Scientist: The target is an archaeal PD-(D/E)XK endonuclease-like domain-containing protein: MQKIDDIHGTEIRLYSNEMKLAGTADCIAKYDGELSIIDYKTKRSNQQEEWMTEHFIQATAYSEMFAELTGIDVNQIVILVSSEKNTRMEFIKKAEDYRGLLTQRLNQFYEILP

The starting antibody Fv, numbered sequentially along each chain, is: VH: DVQLQESGPSLVKPSQTLSLTCSVTGDSITDSAFSWIRKFPGNRLEYMGFVLDERFTFYNPSLKSRISITRDTSKNQYYLDLNSVTTEDTATYYCANLITGYWGQGTLVTVSA VL: DIVLTQSPATLSVTPGNSVSLSCRASQSVSKNLHWYQQKSHESPRLLIKYASELMSGIPSRFSGSGSGTDFTLSINSVETEDFGMYFCQQTKDILMTFGGGTKLEIK

Folding the sequences together gives this model.
């Protein structure tokens, strides 16, 4: 799909002092005209949206990191999944809808780290 | 306190490269983006771009073929290079931190033959 | 590009009166709208971020409101130190843009 436009960066190192996390976002670009955190996944078979929740949480973390570093609030997250059976799936979510789950994952992560 | 200070030439000839330095002193969010903004005669502000780290910069598309923004973390300095200037590039140039909202004092650059 | 239109271009006021400055965005910026003050021969100073969050050290006579496309900066009981230029800025898009400014001057 050629919905991606204005690619601003790929393989972008991000981190958050507040969350004590770091990671690398695949792409920050406009998707259907809206600035987005874009993540690419390859699966052997089609995956249901519920399996993708952890990826939505990860992309939401990238949105929070980007805002902490730049002040720019990227609320659209896009997960693009392709399979070996030539099936493509597109998942578009709002980062604001996943912040609660992100907080839960951070609390669990904090409890098991020294 | 964080202080930002622009330095560089005040007069540049057309077709030359405008080069400015932003020096940062005091405590800052060391990995937040640093930006260049210019103010034209008539009070119009233009966002030029920012650098976050070596792997992420953003340039205003109207300037993309001519602009470079870089940094030297060992010197706490940020740099602007604007190639092939014309009289339309005459402006006051500011460096700024996007997160804190701190701006430098600005430096007037005149492009004239 | 997201265009920010500020009005009025110039606002003349007697100290002690209250004023409101308008910023209108060409498309929704949600709450990603910020206000700066720039006095003569000074750097811009951030007053309000995210439409309504007053920055530390800014007098409480300043306030901001709005969301989406329509935003207002209000100054209650203008003081002589408040005269100067006021700019809005959006950070919804990676290409940040500024309004054309409102000049606040003594009547």
């Amino acid at each position: 799909m050629q919905k991606i436009d204005d690619i601003h960066g790929t393989e972008i190192r991000l981190y958050s002092n507040e969350m004590k996390l770091a990671g690398t976002a695949d792409c920050i670009a406009k998707y259907d005209g809206e600035l987005s955190i874009i993540d690419y996944k390859t699966k052997r078979s089609n995956q249901q949206e519920e399996w993708m929740t952890e990826h939505f949480i990860q992309a939401t973390a990238y949105s929070e990191m980007f805002a902490e570093l730049t002040g720019i609030d990227v609320n659209q997250i896009v997960i693009l999944v392709s399979s070996e059976k030539n099936t493509r799936m597109e998942f578009i979510k709002k980062a604001e809808d996943y912040r609660g789950l992100l907080t839960q994952r951070l609390n669990q992560f904090y409890e098991i780290l020294p | 306190d964080v202080q930002l200070q622009e330095s560089g030439p005040s007069l540049v000839k057309p077709s030359q490269t405008l080069s400015l330095t932003c020096s940062v002193t005091g405590d800052s969010i060391t990995d937040s983006a640093f930006s260049w903004i210019r103010k034209f005669p008539g009070n119009r502000l233009e966002y030029m771009g920012f650098v976050l780290d070596e792997r992420f910069t953003f340039y205003n598309p109207s300037l993309k073929s001519r602009i470079s923004i870089t940094r030297d973390t060992s010197k706490n300095q940020y740099y602007l290079d604007l190639n092939s200037v014309t009289t339309e590039d005459t402006a006051t140039y500011y460096c700024a931190n996007l997160i804190t909202g701190y701006w430098g004092q600005g430096t007037l650059v005149t492009v004239s033959a | 590009d997201i265009v920010l239109t500020q009005s009025p271009a110039t606002l003349s006021v007697t100290p002690g009166n209250s004023v409101s400055l308008s910023c209108r965005a060409s498309q929704s910026v949600s709450k990603n709208l910020h206000w700066y003050q720039q006095k003569s021969h000074e750097s811009p100073r951030l007053l309000i971020k995210y439409a309504s969050e007053l920055m530390s050290g800014i007098p409480s006579r300043f306030s901001g409101s709005g969301s989406g496309t329509d935003f207002t900066l209000s100054i209650n009981s203008v003081e002589t130190e408040d005269f100067g230029m006021y700019f809005c800025q959006q950070t919804k898009d990676i290409l940040m843009t500024f309004g054309g400014g409102t000049k606040l001057e003594i009547k």

Where do they meet?

Colleague: Heavy CDRs cover the target's helix at F66 to T70 and strand residues H8, I12 and R13. Light CDR3 reaches target I72 and forms salt bridges with K30 and E34. All structures and outcomes here are computed predictions, not measurements.

Scientist: Is heavy L52W+F56Y with light M96N predicted to bind more strongly than the start, or more weakly?

Colleague: Far more weakly. Heavy W52 adds a hydrogen bond to target R13's backbone, and heavy Y56 stays against target F66. But light N96 nearly leaves target I72, and the K30 salt bridge disappears. Polar asparagine may cover isoleucine poorly.

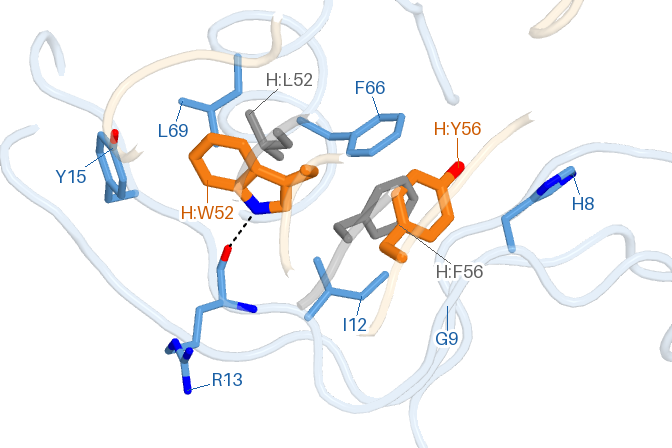
Heavy L52W+F56Y near target R13, F66 and L69, with old side chains gray, new ones orange and target residues blue. Only one of the repeated predictions is pictured each time, with dashes for its possible hydrogen bonds; the text counts only contacts that most of the models share.

Scientist: Suppose I claim heavy A33G with light T91S+I94S binds better. Do the predictions agree?

Colleague: No, it fares far worse, with no reliable placement. Trimming removes groups that rest on target T70 and H8, which may matter.

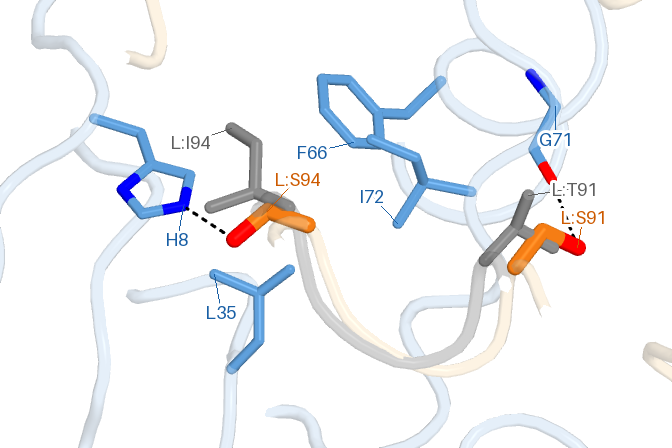
Light T91S+I94S near target H8, G71 and I72.

Scientist: Stronger or weaker predicted binding for heavy A33V+F50Y+R55K with light Y50Q?

Colleague: Weaker. Heavy Y50 keeps phenylalanine's contacts, but heavy K55 and light Q50 contribute little. Heavy V33 loses alanine's backbone hydrogen bond with target L69, perhaps because branching crowds the helix.

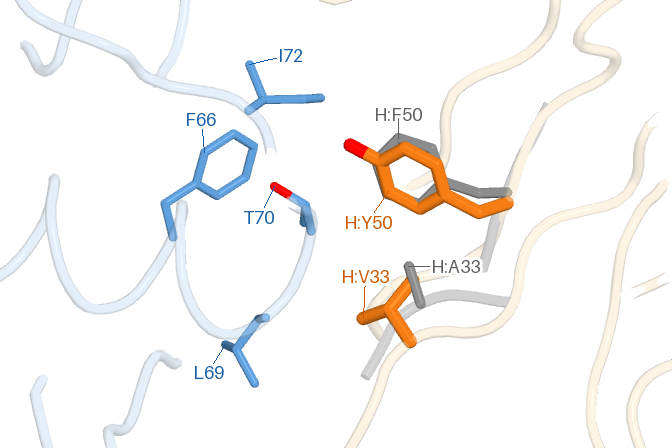
Heavy A33V+F50Y near target L69, T70 and I72.

Scientist: Is predicted binding diminished in heavy A33M+F50R+I99H with light D93W?

Colleague: Yes, greatly, and no dependable complex emerges. All three heavy positions border target T70, where added bulk or charge may fit badly. Light W93 also cannot form a salt bridge with target K30.

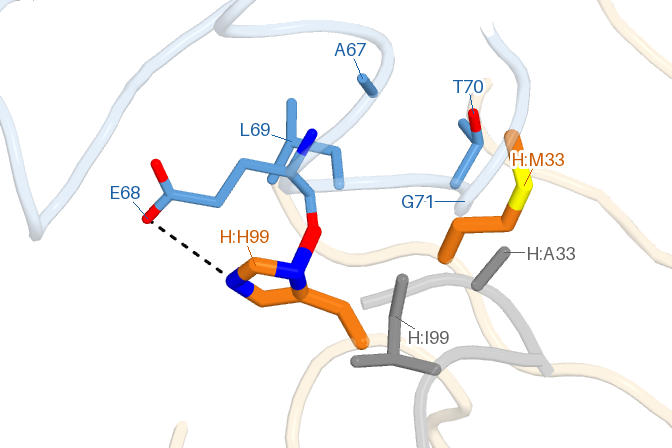
Heavy A33M+I99H near target L69 and T70.

Scientist: Which describes heavy R55K+F58L with light T91I in the predictions, a stronger binder or a weaker one?

Colleague: A weaker one. Heavy K55 trades an awkward like-charge approach to target R13 for a salt bridge with E11. However, heavy L58 only grazes target H8, so losing the ring may outweigh that gain. Light I91 stays marginal.

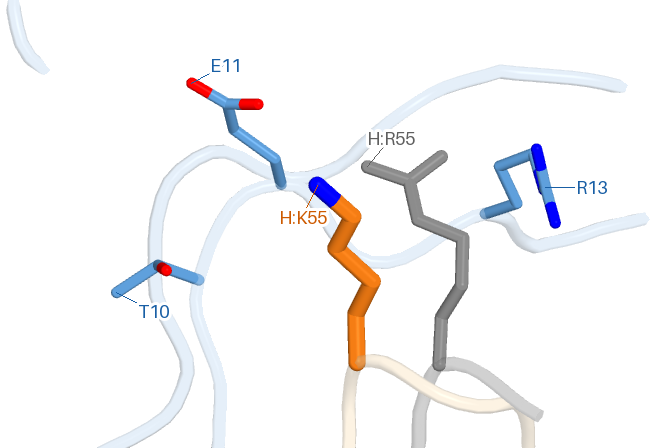
Heavy R55K near target E11 and R13.

Scientist: Say heavy S32D+L52Q+F56W+I99Y is expected to bind better. Agree?

Colleague: Disagree; it is far worse, and its position is uncertain. Polar glutamine replaces a leucine resting on target L69, while two larger rings may crowd the hydrophobic patch.

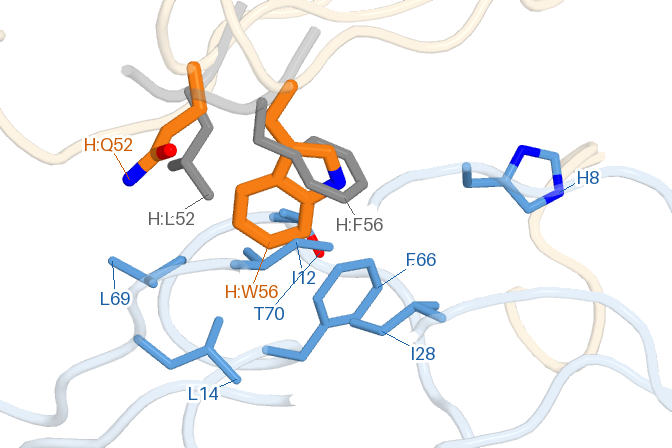
Heavy L52Q+F56W near target I12, F66 and L69.

Scientist: Pick the predicted direction for heavy L52W+F56I+I99L: stronger or weaker?

Colleague: Much weaker, again without a trustworthy placement. All three remain hydrophobic, which suggests shape matters too.

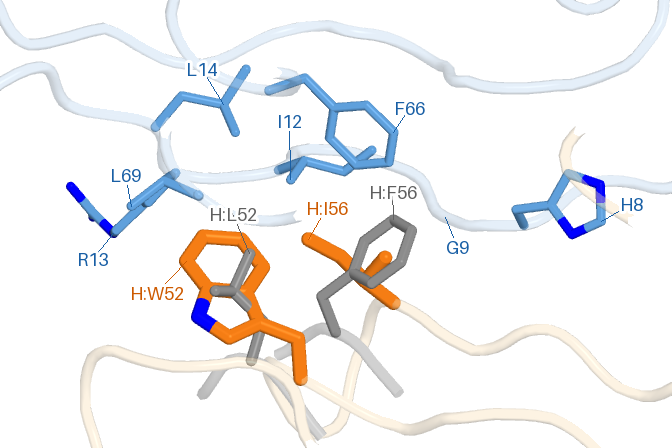
Heavy L52W+F56I near target I12, F66 and L69.

Scientist: Does heavy F58Y with light N32S+T91S diminish predicted binding?

Colleague: No, it enhances it, and this mutant becomes the current lead. Heavy Y58 keeps a ring on target H8. Both light positions previously just brushed target D73; now both serines hydrogen-bond to it, and light S91 adds a backbone bond. Small hydroxyls plausibly suit that carboxylate, though no swap is isolated.

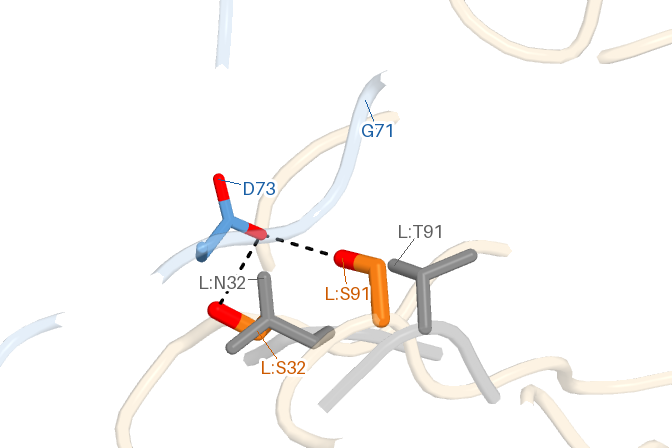
Light N32S+T91S near target G71 and D73.

Scientist: Is heavy A33H+Y58Q with light I94L modelled as stronger or weaker than the current lead?

Colleague: Far weaker, with no convincing arrangement. Histidine may overfill the space beside target T70, and both other swaps alter residues lying against target H8.

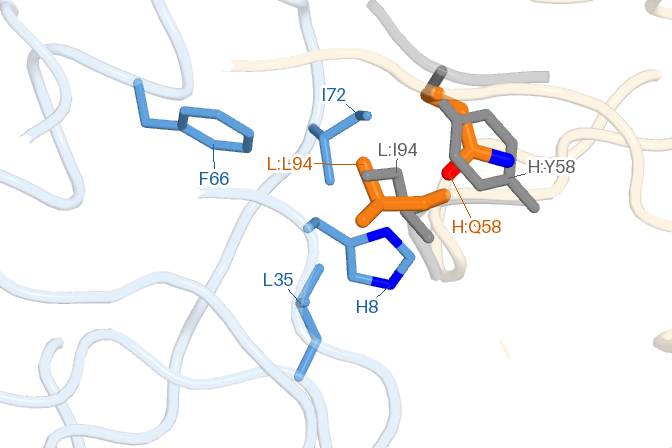
Heavy Y58Q and light I94L near target H8 and I72.

Scientist: My claim is that heavy S32N+F50Y+F56W with light S91Q binds better. Do the predictions support it?

Colleague: No, it is much worse, although heavy Y50 and W56 both gain hydrogen bonds to target H8. Heavy W56 loses target F66, and light Q91 bonds to target G71's backbone while dropping one D73 bond. The new bonds apparently don't compensate.

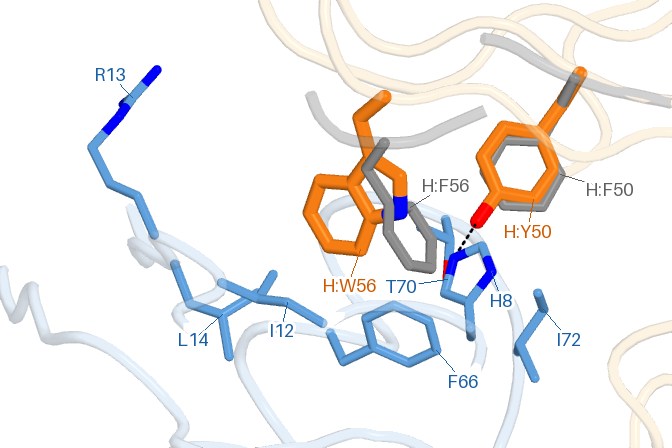
Heavy F50Y+F56W near target H8, I12 and F66.

Scientist: Stronger or weaker predicted binding for heavy I99A alone?

Colleague: Stronger, so it joins the current lead. Isoleucine presses on target L69, T70 and G71, whereas alanine only skims them. The contacts don't explain the gain; relieved crowding is one possibility.

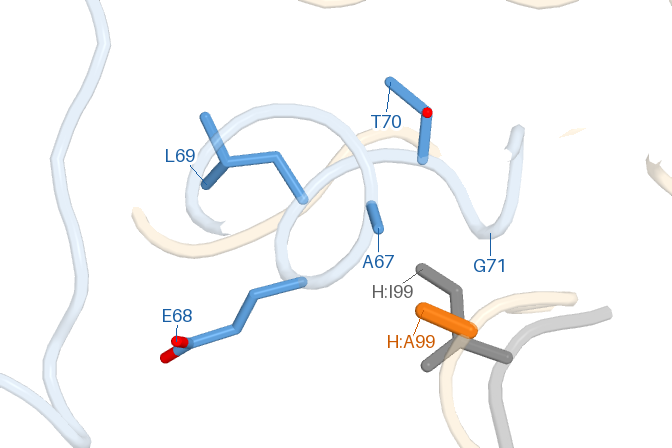
Heavy I99A near target L69, T70 and G71.

Scientist: Is expected binding diminished in light S32D+H34R+Y50F+S91L?

Colleague: Yes. In the current lead, light S32, Y50 and S91 all hydrogen-bond to target D73. This mutant removes all three hydroxyls and puts a negative charge beside that aspartate, probably repelling it. Light R34 forms no compensating salt bridge.

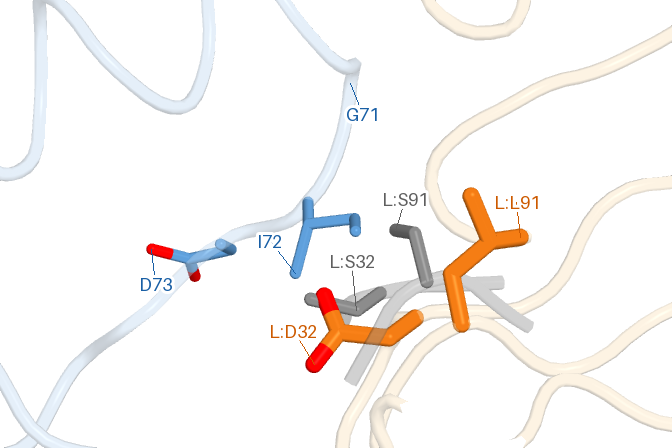
Light S32D+S91L near target G71 and D73.

Scientist: Would heavy L52W+F56Y with light S91T be predicted stronger or weaker?

Colleague: Weaker. Light T91 keeps the D73 bonds, and heavy W52 spreads onto target I12 and R13. Heavy Y56 bonds to target E11's backbone but leaves H8, I28 and F66, a possible cost. This heavy pair also loses earlier while retaining those contacts, so that explanation is incomplete.

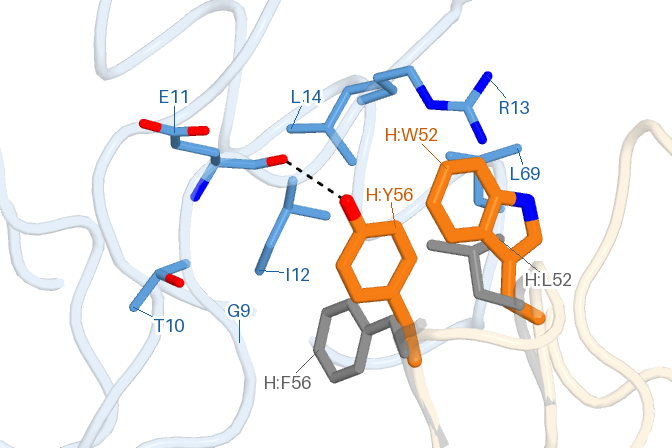
Heavy L52W+F56Y near target E11, I12 and R13.

Scientist: Suppose light S91L alone is expected to bind better. Agree or disagree?

Colleague: Disagree; it is worse. Leucine settles against target G71 but loses serine's bonds to D73, and light S32 lets go of D73 too. This single swap suggests serine supports its neighbour's contact as well as its own.

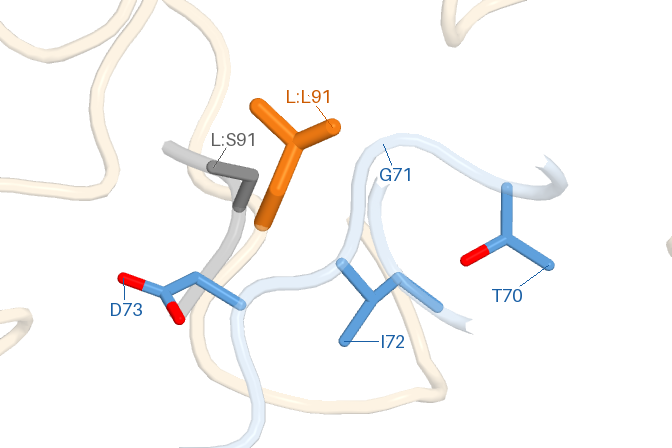
Light S91L near target G71 and D73.

Scientist: Which word fits predicted binding for heavy D31S+S32G+F56M+G101A, stronger or weaker?

Colleague: Stronger, and all four carry into the current lead. Heavy M56 keeps target H8, I12 and F66, perhaps fitting through its flexibility, though it loses I28. Heavy S31 gives up target Y15, while heavy G32 and A101 make little or no contact. Heavy R55 gains a bond to target E11's backbone, and heavy A99 settles onto target T70. The credit can't be divided.

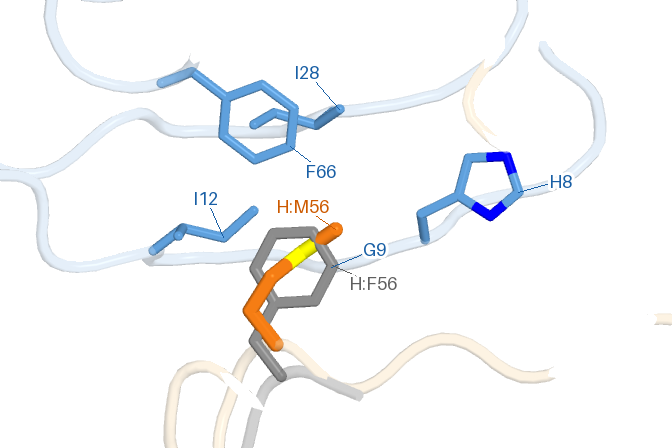
Heavy F56M near target H8, I12 and F66.

Scientist: Does predicted binding fall with heavy L52P+M56L+Y58F and light S32Q?

Colleague: Yes, sharply. Heavy P52 abandons target L69 and may distort its loop. Heavy L56 loses target H8, though heavy F58 retains it, and light Q32 touches target D73 without serine's hydrogen bond.

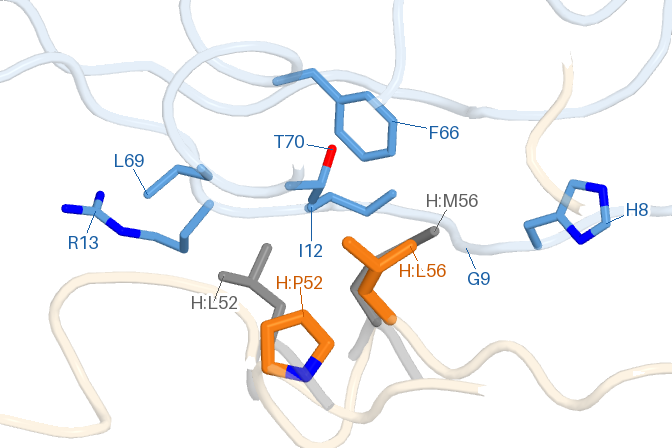
Heavy L52P+M56L near target H8, F66 and L69.

Scientist: Is heavy G32N+Y58V with light S91N modelled as a stronger or weaker binder?

Colleague: Weaker. Light N91 preserves the D73 bonds and adds one to target G71's backbone, while heavy N32 remains peripheral. Heavy V58 loses target H8, again suggesting that a ring matters there.

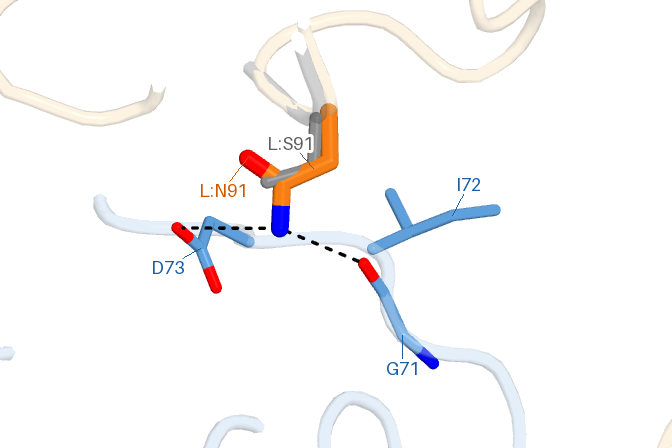
Light S91N near target G71 and D73.

Scientist: So which design is best overall?

Colleague: Heavy D31S+S32G+F56M+F58Y+I99A+G101A with light N32S+T91S. It is predicted to bind far better than the start, with a confidently modelled interface: VH: DVQLQESGPSLVKPSQTLSLTCSVTGDSITSGAFSWIRKFPGNRLEYMGFVLDERMTYYNPSLKSRISITRDTSKNQYYLDLNSVTTEDTATYYCANLATAYWGQGTLVTVSA VL: DIVLTQSPATLSVTPGNSVSLSCRASQSVSKSLHWYQQKSHESPRLLIKYASELMSGIPSRFSGSGSGTDFTLSINSVETEDFGMYFCQQSKDILMTFGGGTKLEIK

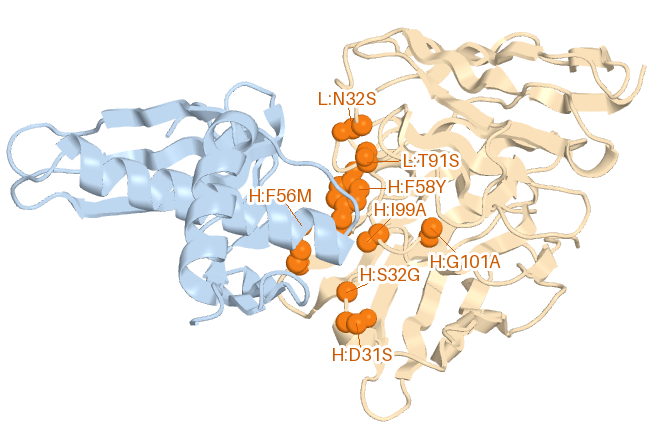
The final complex, with the target pale blue, the binder pale orange and side chains differing from the start as orange spheres.

Scientist: What does this target want from a binder?

Colleague: The predictions favor small hydroxyls at light 32 and 91, joining light Y50 around target D73, and alanines at heavy 33 and 99 against the helix end. They favor hydrophobic cover from heavy F50, L52 and M56 and light I94 and M96 over target I12, F66, L69 and I72, with an aromatic ring at heavy 58 on target H8. The best design also pairs heavy D53 and E54 with target R13, light K92 with target E34, and light D93 with target K30.

They argue against bulk near target T70, tryptophan at heavy 52 or 56, leucine at light 91, negative charge beside target D73, and trading hydrophobic fit for extra hydrogen bonds. Only heavy I99A and light S91L are tested alone, so the other preferences are inferred from combinations.